# Designing a nanobody against a RelE/ParE family toxin

The target is a type II toxin-antitoxin system RelE/ParE family toxin from Actinomycetes.

Target sequence: MSWAVRYAPRAAKALRKLDKPVARRVTDAMHRLAEREDPASACKALSGPLVGMWRLRVGDYRVIMDIRRSELIIIALDVGHRSTAYDD

Starting nanobody, numbered sequentially along the chain: ELQLVESGGGLVQAGGSLTVSCAASGFTISDYLMGWSRQAPGKERELVAAITQIGSTNYADTVKGRFTISRDNAKNTLYLQMNSLKPEDTAMYYCAKYDPFSDDGAAYWGQGTQVTVSG

Here is the predicted structure of the unmutated complex.
Amino acid sequence: MSWAVRYAPRAAKALRKLDKPVARRVTDAMHRLAEREDPASACKALSGPLVGMWRLRVGDYRVIMDIRRSELIIIALDVGHRSTAYDD
Amino acid sequence: ELQLVESGGGLVQAGGSLTVSCAASGFTISDYLMGWSRQAPGKERELVAAITQIGSTNYADTVKGRFTISRDNAKNTLYLQMNSLKPEDTAMYYCAKYDPFSDDGAAYWGQGTQVTVSG
């Protein structure tokens, strides 16, 4: 059983802004994720405002996604560089 | 400049309803993870509700079934409809723009609107 991968507008825009090799690494990681029987098992379950969403680590980048098991769809919601929230 | 301005707070009797609003400027709210948090005197700020770019919503257990987060993209405004209010819902309610890449829930906050539930 294989999963479909879709990119929401903000995630697609983020990918277009990345250097091509970096964007390729992210999309390759998403395709590999979609080949798993349970993609969520390879992701971090998020908490707080993102409870119910998942995060995949790709080097220094993160993909925020919605994993819809009933539809077998992974929707990338956003892509970004890791946060340095304590860097004041 | 980025701004979040909350309004609509006030005094309401237990069991009553109230809608608070958050007008955003400097960015488009539908592009970001948005939400509401609250802080009562002497307590830590806690998440109340959040809405993602694709409209998925999430609520704290203490408010599920009573509160509804929504947005009006044409007005760039976030809402929180609060029903069946209890005295323990009394707090300053803050609108937030969240950083989804931060593990600690980093956010840009508005100045807040006070909700007081008597009863």
């Amino acid at each position: 059983m294989s999963w479909a991968v879709r990119y929401a507008p903000r995630a697609a825009k983020a990918l277009r802004k990345l250097d091509k090799p970096v964007a390729r690494r992210v999309t390759d990681a998403m395709h590999r994720l979609a080949e798993r029987e349970d993609p969520a098992s390879a992701c971090k379950a998020l908490s707080g405002p993102l409870v119910g969403m998942w995060r995949l680590r790709v080097g220094d980048y993160r993909v925020i996604m919605d994993i819809r098991r009933s539809e077998l769809i992974i929707i990338a919601l956003d892509v970004g560089h890791r946060s340095t929230a304590y860097d004041d | 400049e980025l701004q979040l301005v909350e309004s609509g707070g006030g005094l309401v009797q237990a069991g009553g309803s109230l809608t608070v609003s958050c007008a955003a400027s400097g960015f488009t709210i539908s592009d970001y993870l948005m939400g509401w948090s609250r802080q009562a005197p002497g307590k830590e700020r806690e998440l109340v509700a959040a809405i993602t770019q694709i409209g998925s919503t999430n609520y704290a257990d203490t408010v599920k079934g009573r509160f509804t987060i929504s947005r009006d993209n044409a007005k760039n405004t976030l809402y929180l409809q609060m029903n069946s209010l209890k005295p323990e819902d009394t707090a300053m309610y803050y609108c937030a723009k969240y950083d989804p890449f931060s593990d600690d829930g980093a956010a840009y906050w508005g100045q807040g609107t006070q909700v007081t539930v008597s009863g």

Every structure and outcome here is a computational prediction, and none has been confirmed by experiment.

## CDR3 and its surroundings

Q: In trial 1, how does the nanobody mutation F101W, in CDR3, look for binding?

A: Poor; predicted binding deteriorates relative to the parent sequence, meaning the best design so far. F101 rests against the target's R62, I64, D78, V79 and G80, a strand surface where a flat, nonpolar ring can lie close. With tryptophan, the nanobody cannot be placed reliably, perhaps because the larger ring does not fit.

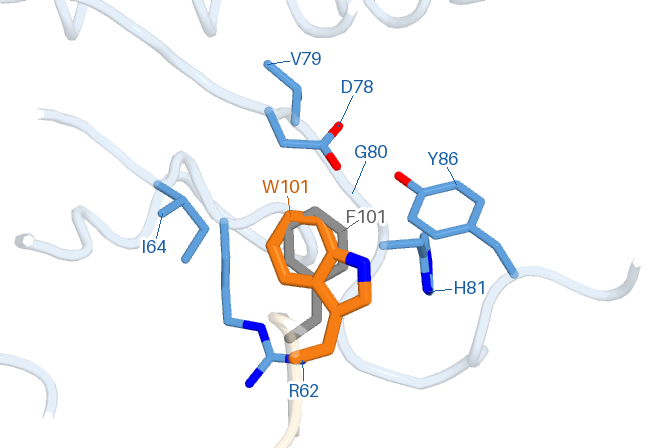
F101W near target R62, I64 and D78 to G80, with the old side chain gray, the new one orange and target residues blue. Throughout, dashed lines are the polar contacts of just the one model drawn; the text counts only contacts that most of the models share.

Q: Should F101S, the mutation in trial 2, be avoided?

A: Yes, predicted binding drops. Serine is small and polar, so it probably cannot cover the surface that phenylalanine occupies around target I64 and V79. No dependable binding arrangement emerges to confirm that explanation.

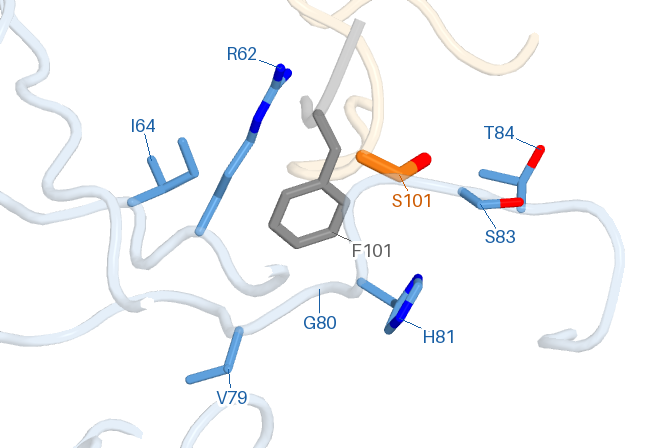
F101S beside target R62, I64, V79 and G80.

Q: If F101S and D103Y were made together in CDR3, as in trial 3, would binding suffer?

A: Yes, binding is expected to suffer. Besides losing the ring at 101, the nanobody loses the negative charge that pairs D103 with target R55. The complex is uncertain, and a new aromatic residue two positions along does not rescue F101S.

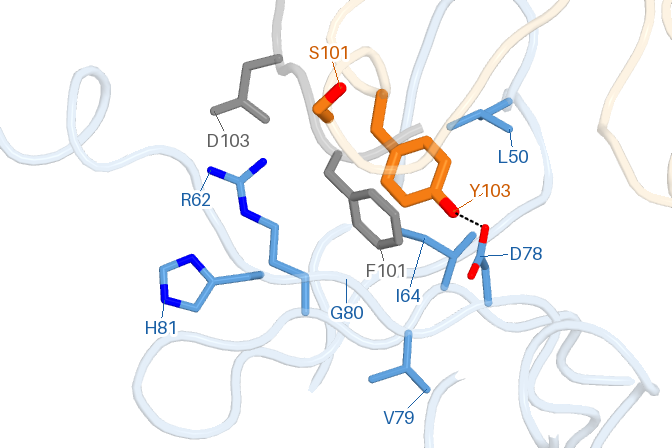
F101S and D103Y with target L50, R62, I64 and D78 to H81.

Q: What's the binding outcome of trial 4, Y98S in CDR3?

A: A predicted reduction. Y98 leans on target P49, and aromatic rings often pair well with the ring of proline. Serine presumably falls short of that partner, although the variant's position is too uncertain to show its contacts.

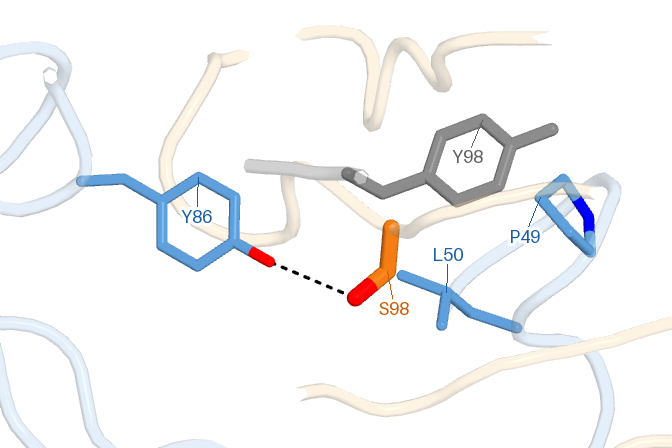
Y98S near target P49, L50 and Y86.

Q: S102Q with D103W in CDR3, trial 5: keep or toss, binding-wise?

A: Toss; modelled binding worsens. In the parent sequence, S102 only grazes target S83, whereas D103 forms a salt bridge with target R55. Losing that charge pair is a plausible cause, but the variant has no trustworthy placement and this trial cannot separate the mutations.

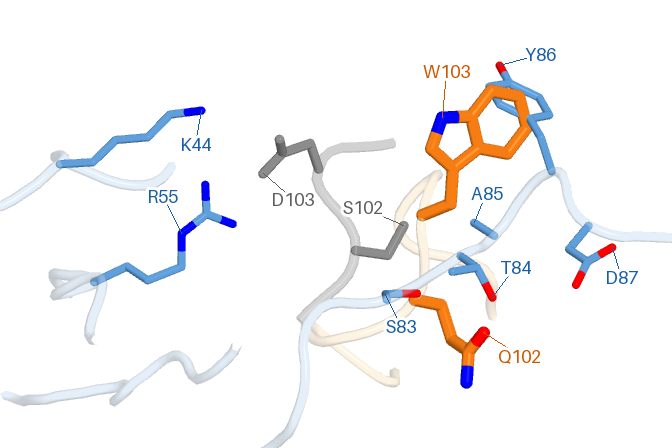
S102Q and D103W laid onto the parent's pose, near target K44, R55 and S83 to D87.

Q: How does trial 6, T52Y in CDR2 with F101W in CDR3, look for binding?

A: Poor; computed binding deteriorates. T52 lightly brushes target M53, and F101 sits on the target's strands. With both enlarged, no clear binding mode appears. F101W is already unfavorable alone, so the effect of tyrosine at 52 remains unknown.

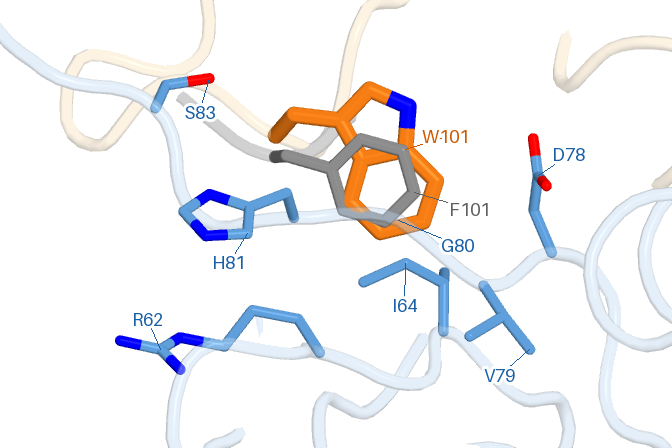
F101W among target R62, I64, D78 to H81 and S83.

Q: Should F101R, tested in trial 7, be avoided?

A: Yes, binding is predicted to drop. Arginine could in principle pair with target D78, but no reliable complex supports that idea. It also brings a positive charge toward target R62 and the nonpolar I64 and V79, which probably suit phenylalanine better.

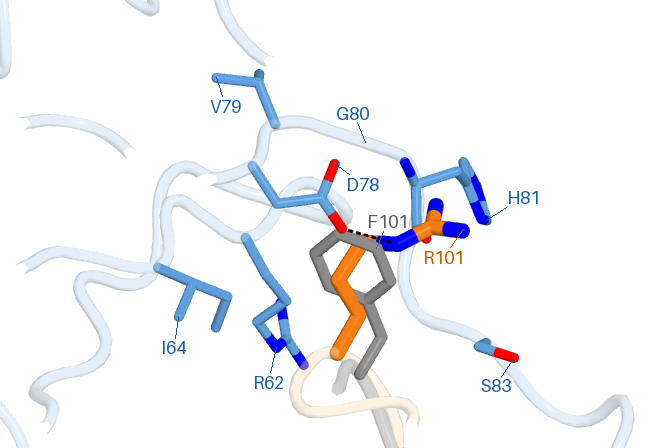
F101R beside target R62, I64, D78 and V79.

Q: If D103W were made alone, as in trial 8, would binding suffer?

A: Yes, predicted binding would suffer. Tryptophan cannot replace the salt bridge from D103 to target R55, and the nanobody's placement becomes doubtful. This isolates one mutation from trial 5 and suggests that the charge matters, though added bulk could also contribute.

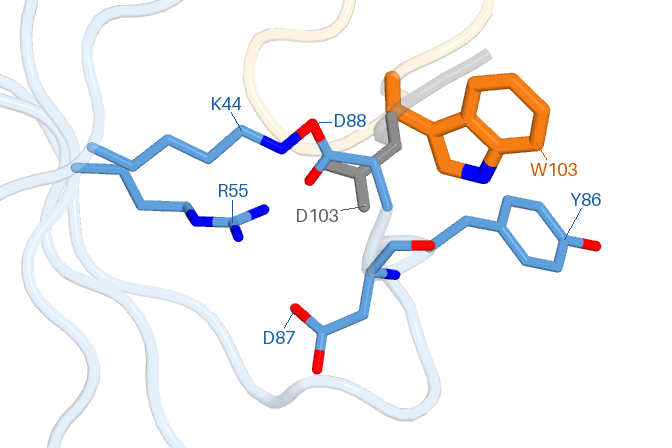
D103W near target K44, R55 and Y86 to D88.

## Contacts across the three loops

Q: What's the binding outcome of trial 9, D31L in CDR1 with I54V in CDR2?

A: No meaningful shift is predicted, so the parent sequence stays. Position 31 skims target R10 as either aspartate or leucine. Valine at 54 preserves isoleucine's contact with target L77, suggesting that the shorter branched side chain is enough for this nonpolar partner.

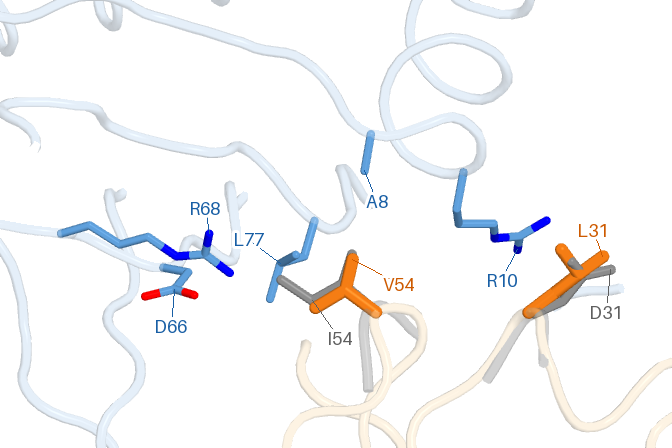
D31L and I54V with target R10, D66, R68 and L77.

Q: Y32H, L33Y, I54V and S102K, spanning all three loops in trial 10: keep or toss?

A: Either; computed binding is about the same, and none is carried forward. H32 only brushes target R10 and Y86, whereas Y32 presses against R10. Y33 keeps leucine's contact with target L50 but loses P49. V54 still meets target L77, and position 102 trades a faint touch on target S83 for one on R55. The nanobody also shifts, so gains and losses may be cancelling.

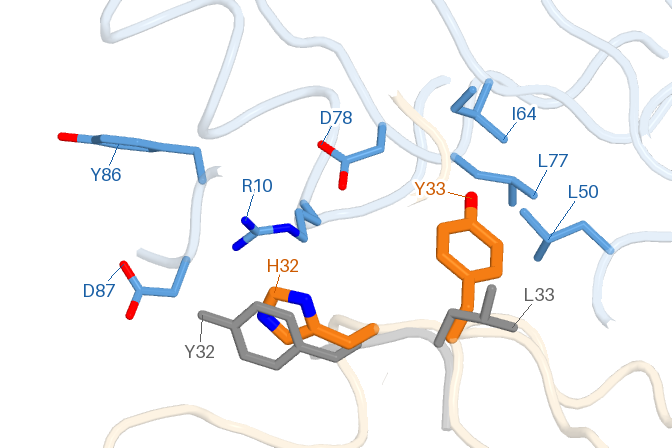
Y32H and L33Y with target R10, L50, I64 and Y86.

Q: How does D99N in CDR3, trial 11, look for binding?

A: Unremarkable, with predicted binding essentially unchanged and the parent sequence retained. D99 makes marginal contact with target S83, and N99 with target L50. Asparagine keeps roughly the same shape without the charge, which therefore seems dispensable here.

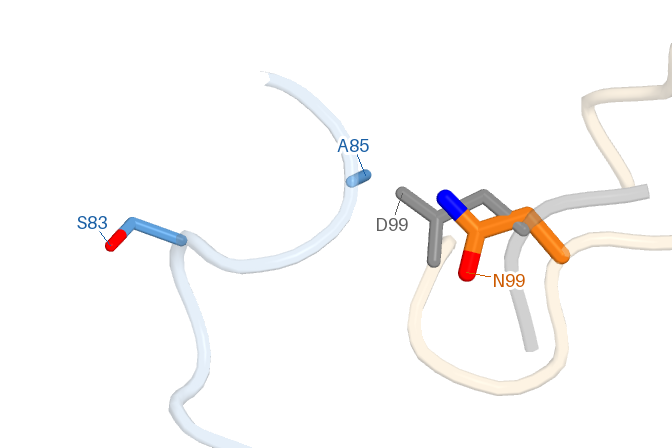
D99N near target S83 and A85.

Q: Should trial 12's combination of Y32D, N58Y, P100V and F101N be avoided?

A: Yes, modelled binding drops. In the parent sequence, Y32 lies against target R10, N58 against V51, and both P100 and F101 against I64. The variant finds no convincing position. Losing F101 fits the earlier setbacks, but any of these mutations could share the blame.

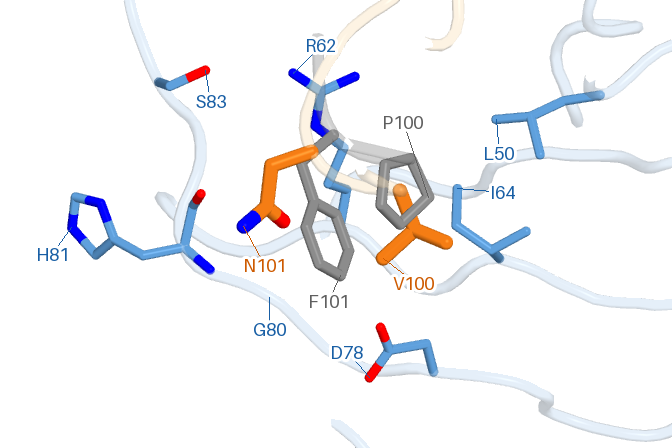
P100V and F101N with target L50, R62, I64 and D78.

Q: If L33V in CDR1 and S56R in CDR2 were made, as in trial 13, would binding suffer?

A: No, predicted binding would actually improve, and this variant becomes the parent sequence. V33 retains leucine's contacts with target P49 and L50. S56 grazes target M53, D66 and R68, while R56 only grazes G52. These contacts do not explain the gain, and neither mutation can be credited alone.

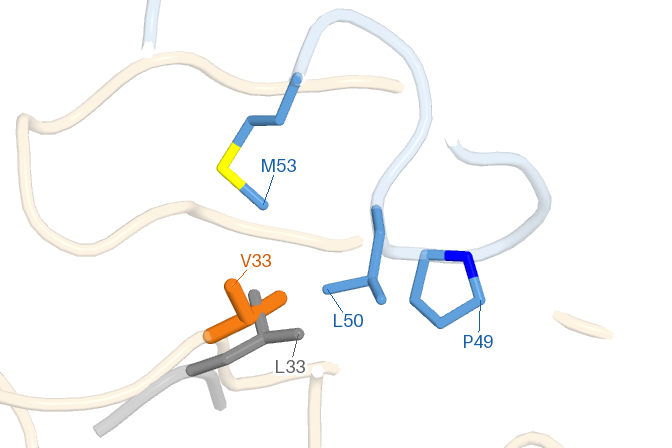
L33V beside target P49, L50 and M53.

Q: What's the binding outcome of trial 14, T52N and I54V in CDR2 with D104Y and G105A in CDR3?

A: A predicted improvement, and all four join the parent sequence. N52 stays against target M53, as threonine does. V54 only brushes target D66, R68 and L77, whereas I54 sits firmly on D66 and L77.

Positions 104 and 105 have no lasting contact beforehand. Now Y104 skims target A85, and A105 nestles against target P49 and L50, while the nanobody's V33 lets go of P49. Alanine's methyl group may help cover this nonpolar loop, but the gain belongs to the set.

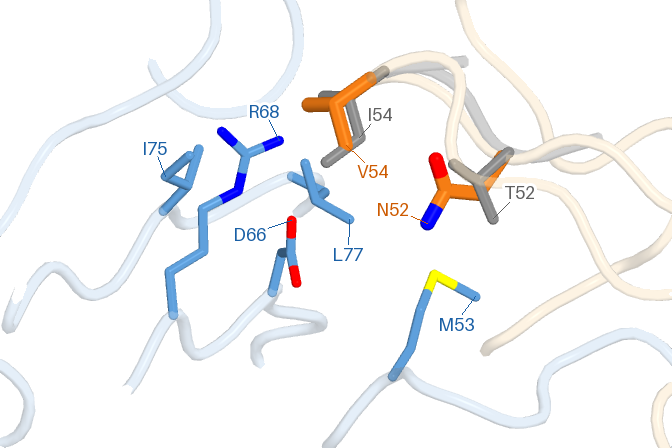
T52N and I54V with target M53, D66, R68, I75 and L77.

Q: I29F in CDR1, trial 15: keep or toss, binding-wise?

A: Keep; computed binding improves, and F29 enters the parent sequence. Neither side chain at 29 has a steady contact with the target, yet the nanobody repositions. N52 gains a hydrogen bond to target D66, and V54 gains packing against D66 and a backbone hydrogen bond with target R68.

In exchange, framework residue L47 leaves target G48, N58 leaves target V51, and D99 loses a hydrogen bond it has by then with target S83. The effect is probably indirect, with the larger ring altering how the loops sit.

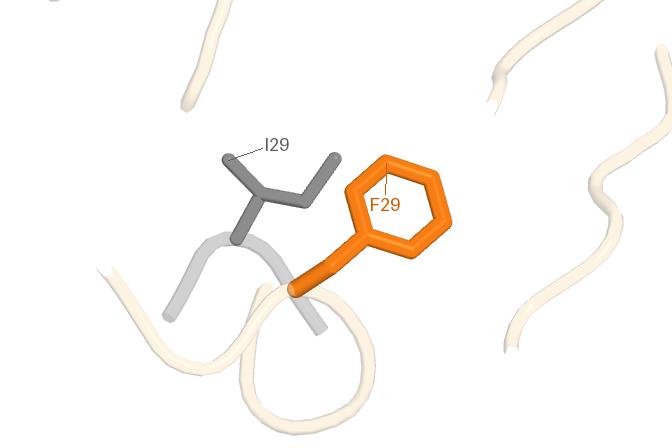
I29F, with no target residue close enough to be drawn.

## CDR2, CDR3 and their neighbours

Q: How does trial 16, N52T, V54I and R56L in CDR2 with A106I in CDR3, look for binding?

A: Very poor; predicted binding deteriorates sharply. In the parent sequence, N52 hydrogen-bonds to target D66, and V54 fits against target D66, I75 and L77. R56 now forms a salt bridge with D66 and hydrogen bonds to the target backbone at G52 and I67, while A106 has no steady partner.

The variant cannot be positioned with confidence. Leucine can make none of arginine's polar side-chain contacts, a likely cost, though the other mutations may add to it.

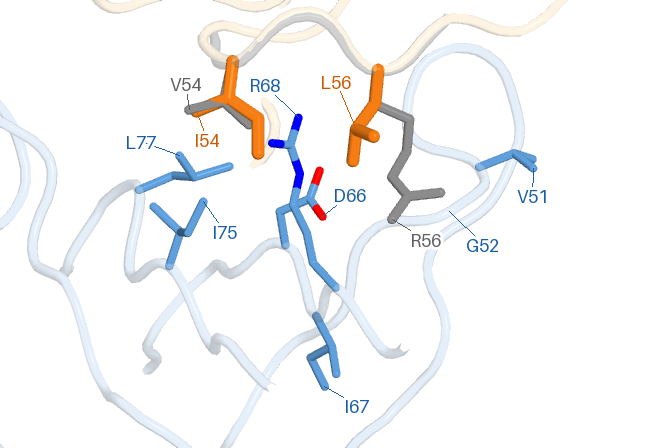
R56L and V54I laid onto the parent's pose, near target G52, D66, I67, R68 and L77.

Q: Should trial 17's Y32A, Y98A, D99S and F101Y be avoided?

A: Yes, modelled binding drops steeply. The alanines remove Y32's packing and hydrogen bond with target R10 and Y98's contact with target P49. D99 has only a slight touch on target L50 to lose. F101Y adds a hydroxyl to the ring lying on the target's strands and A85. No reliable complex results, and the damage cannot be assigned to any single mutation.

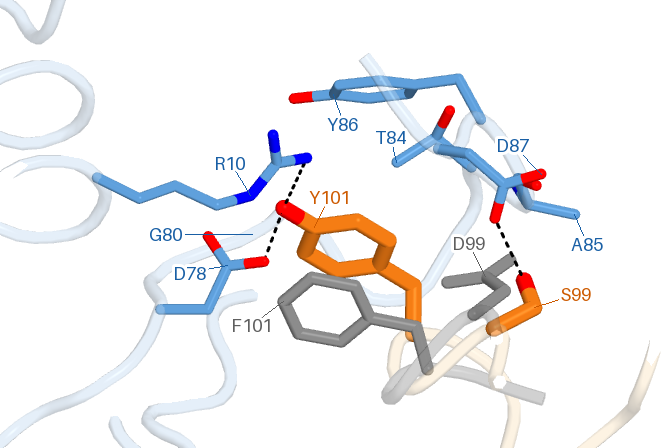
D99S and F101Y with target R10, D78, G80 and T84 to D87.

Q: If R56W alone were made in CDR2, as in trial 18, would binding suffer?

A: Yes, predicted binding would suffer greatly, so R56 stays. Tryptophan settles against target V51 and G52 but forfeits the salt bridge with D66 and the hydrogen bonds to the backbone of G52 and I67.

Elsewhere, N58 regains target V51, but Y32 loses its hydrogen bond to target R10, Q53 leaves target L77, and V54 no longer presses on target D66. Aromatic bulk appears to be a poor substitute for arginine's charge and hydrogen bonding.

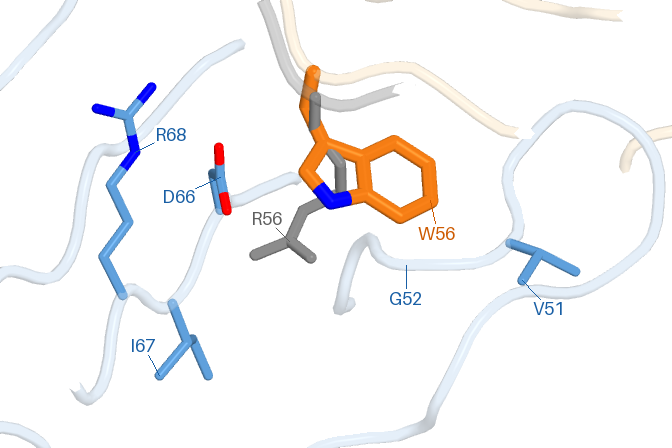
R56W beside target V51, G52, D66, I67 and R68.

## The whole interface

The best design comes from trial 15 and carries I29F, L33V, T52N, I54V, S56R, D104Y and G105A. Its interface is modelled with confidence, and its predicted binding is far better than the starting nanobody's.

Final sequence: ELQLVESGGGLVQAGGSLTVSCAASGFTFSDYVMGWSRQAPGKERELVAAINQVGRTNYADTVKGRFTISRDNAKNTLYLQMNSLKPEDTAMYYCAKYDPFSDYAAAYWGQGTQVTVSG

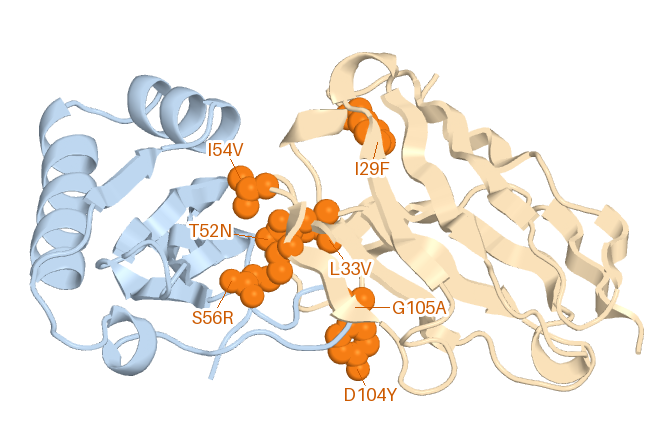
The final complex, with the target pale blue, the nanobody pale orange and side chains that differ from the start as orange spheres.

The predictions favor phenylalanine at nanobody position 101, lying across target R62, I64 and D78 to G80, with P100 beside it on I64. They also favor a CDR2 built around target D66: arginine at 56 for a salt bridge and hydrogen bonds to the target backbone, asparagine at 52 as a hydrogen-bond donor, and a branched nonpolar residue at 54 against target I75 and L77.

The target's P49 and L50 appear to suit nonpolar and aromatic partners, supplied here by V33, L47, A50, Y98 and Y104. Target R10 pairs with the nanobody's D31 and Y32, although both tolerate substitution in earlier combinations. Phenylalanine at 29 is favored despite having no steady target contact.

The predictions argue against tryptophan, serine or arginine at 101, serine at 98, and tryptophan at 56. They also favor aspartate over tryptophan at 103, even though its initial salt bridge to target R55 is not among the final contacts. At these positions, avoid giving up a well-fitted ring or a charged side chain simply for more bulk.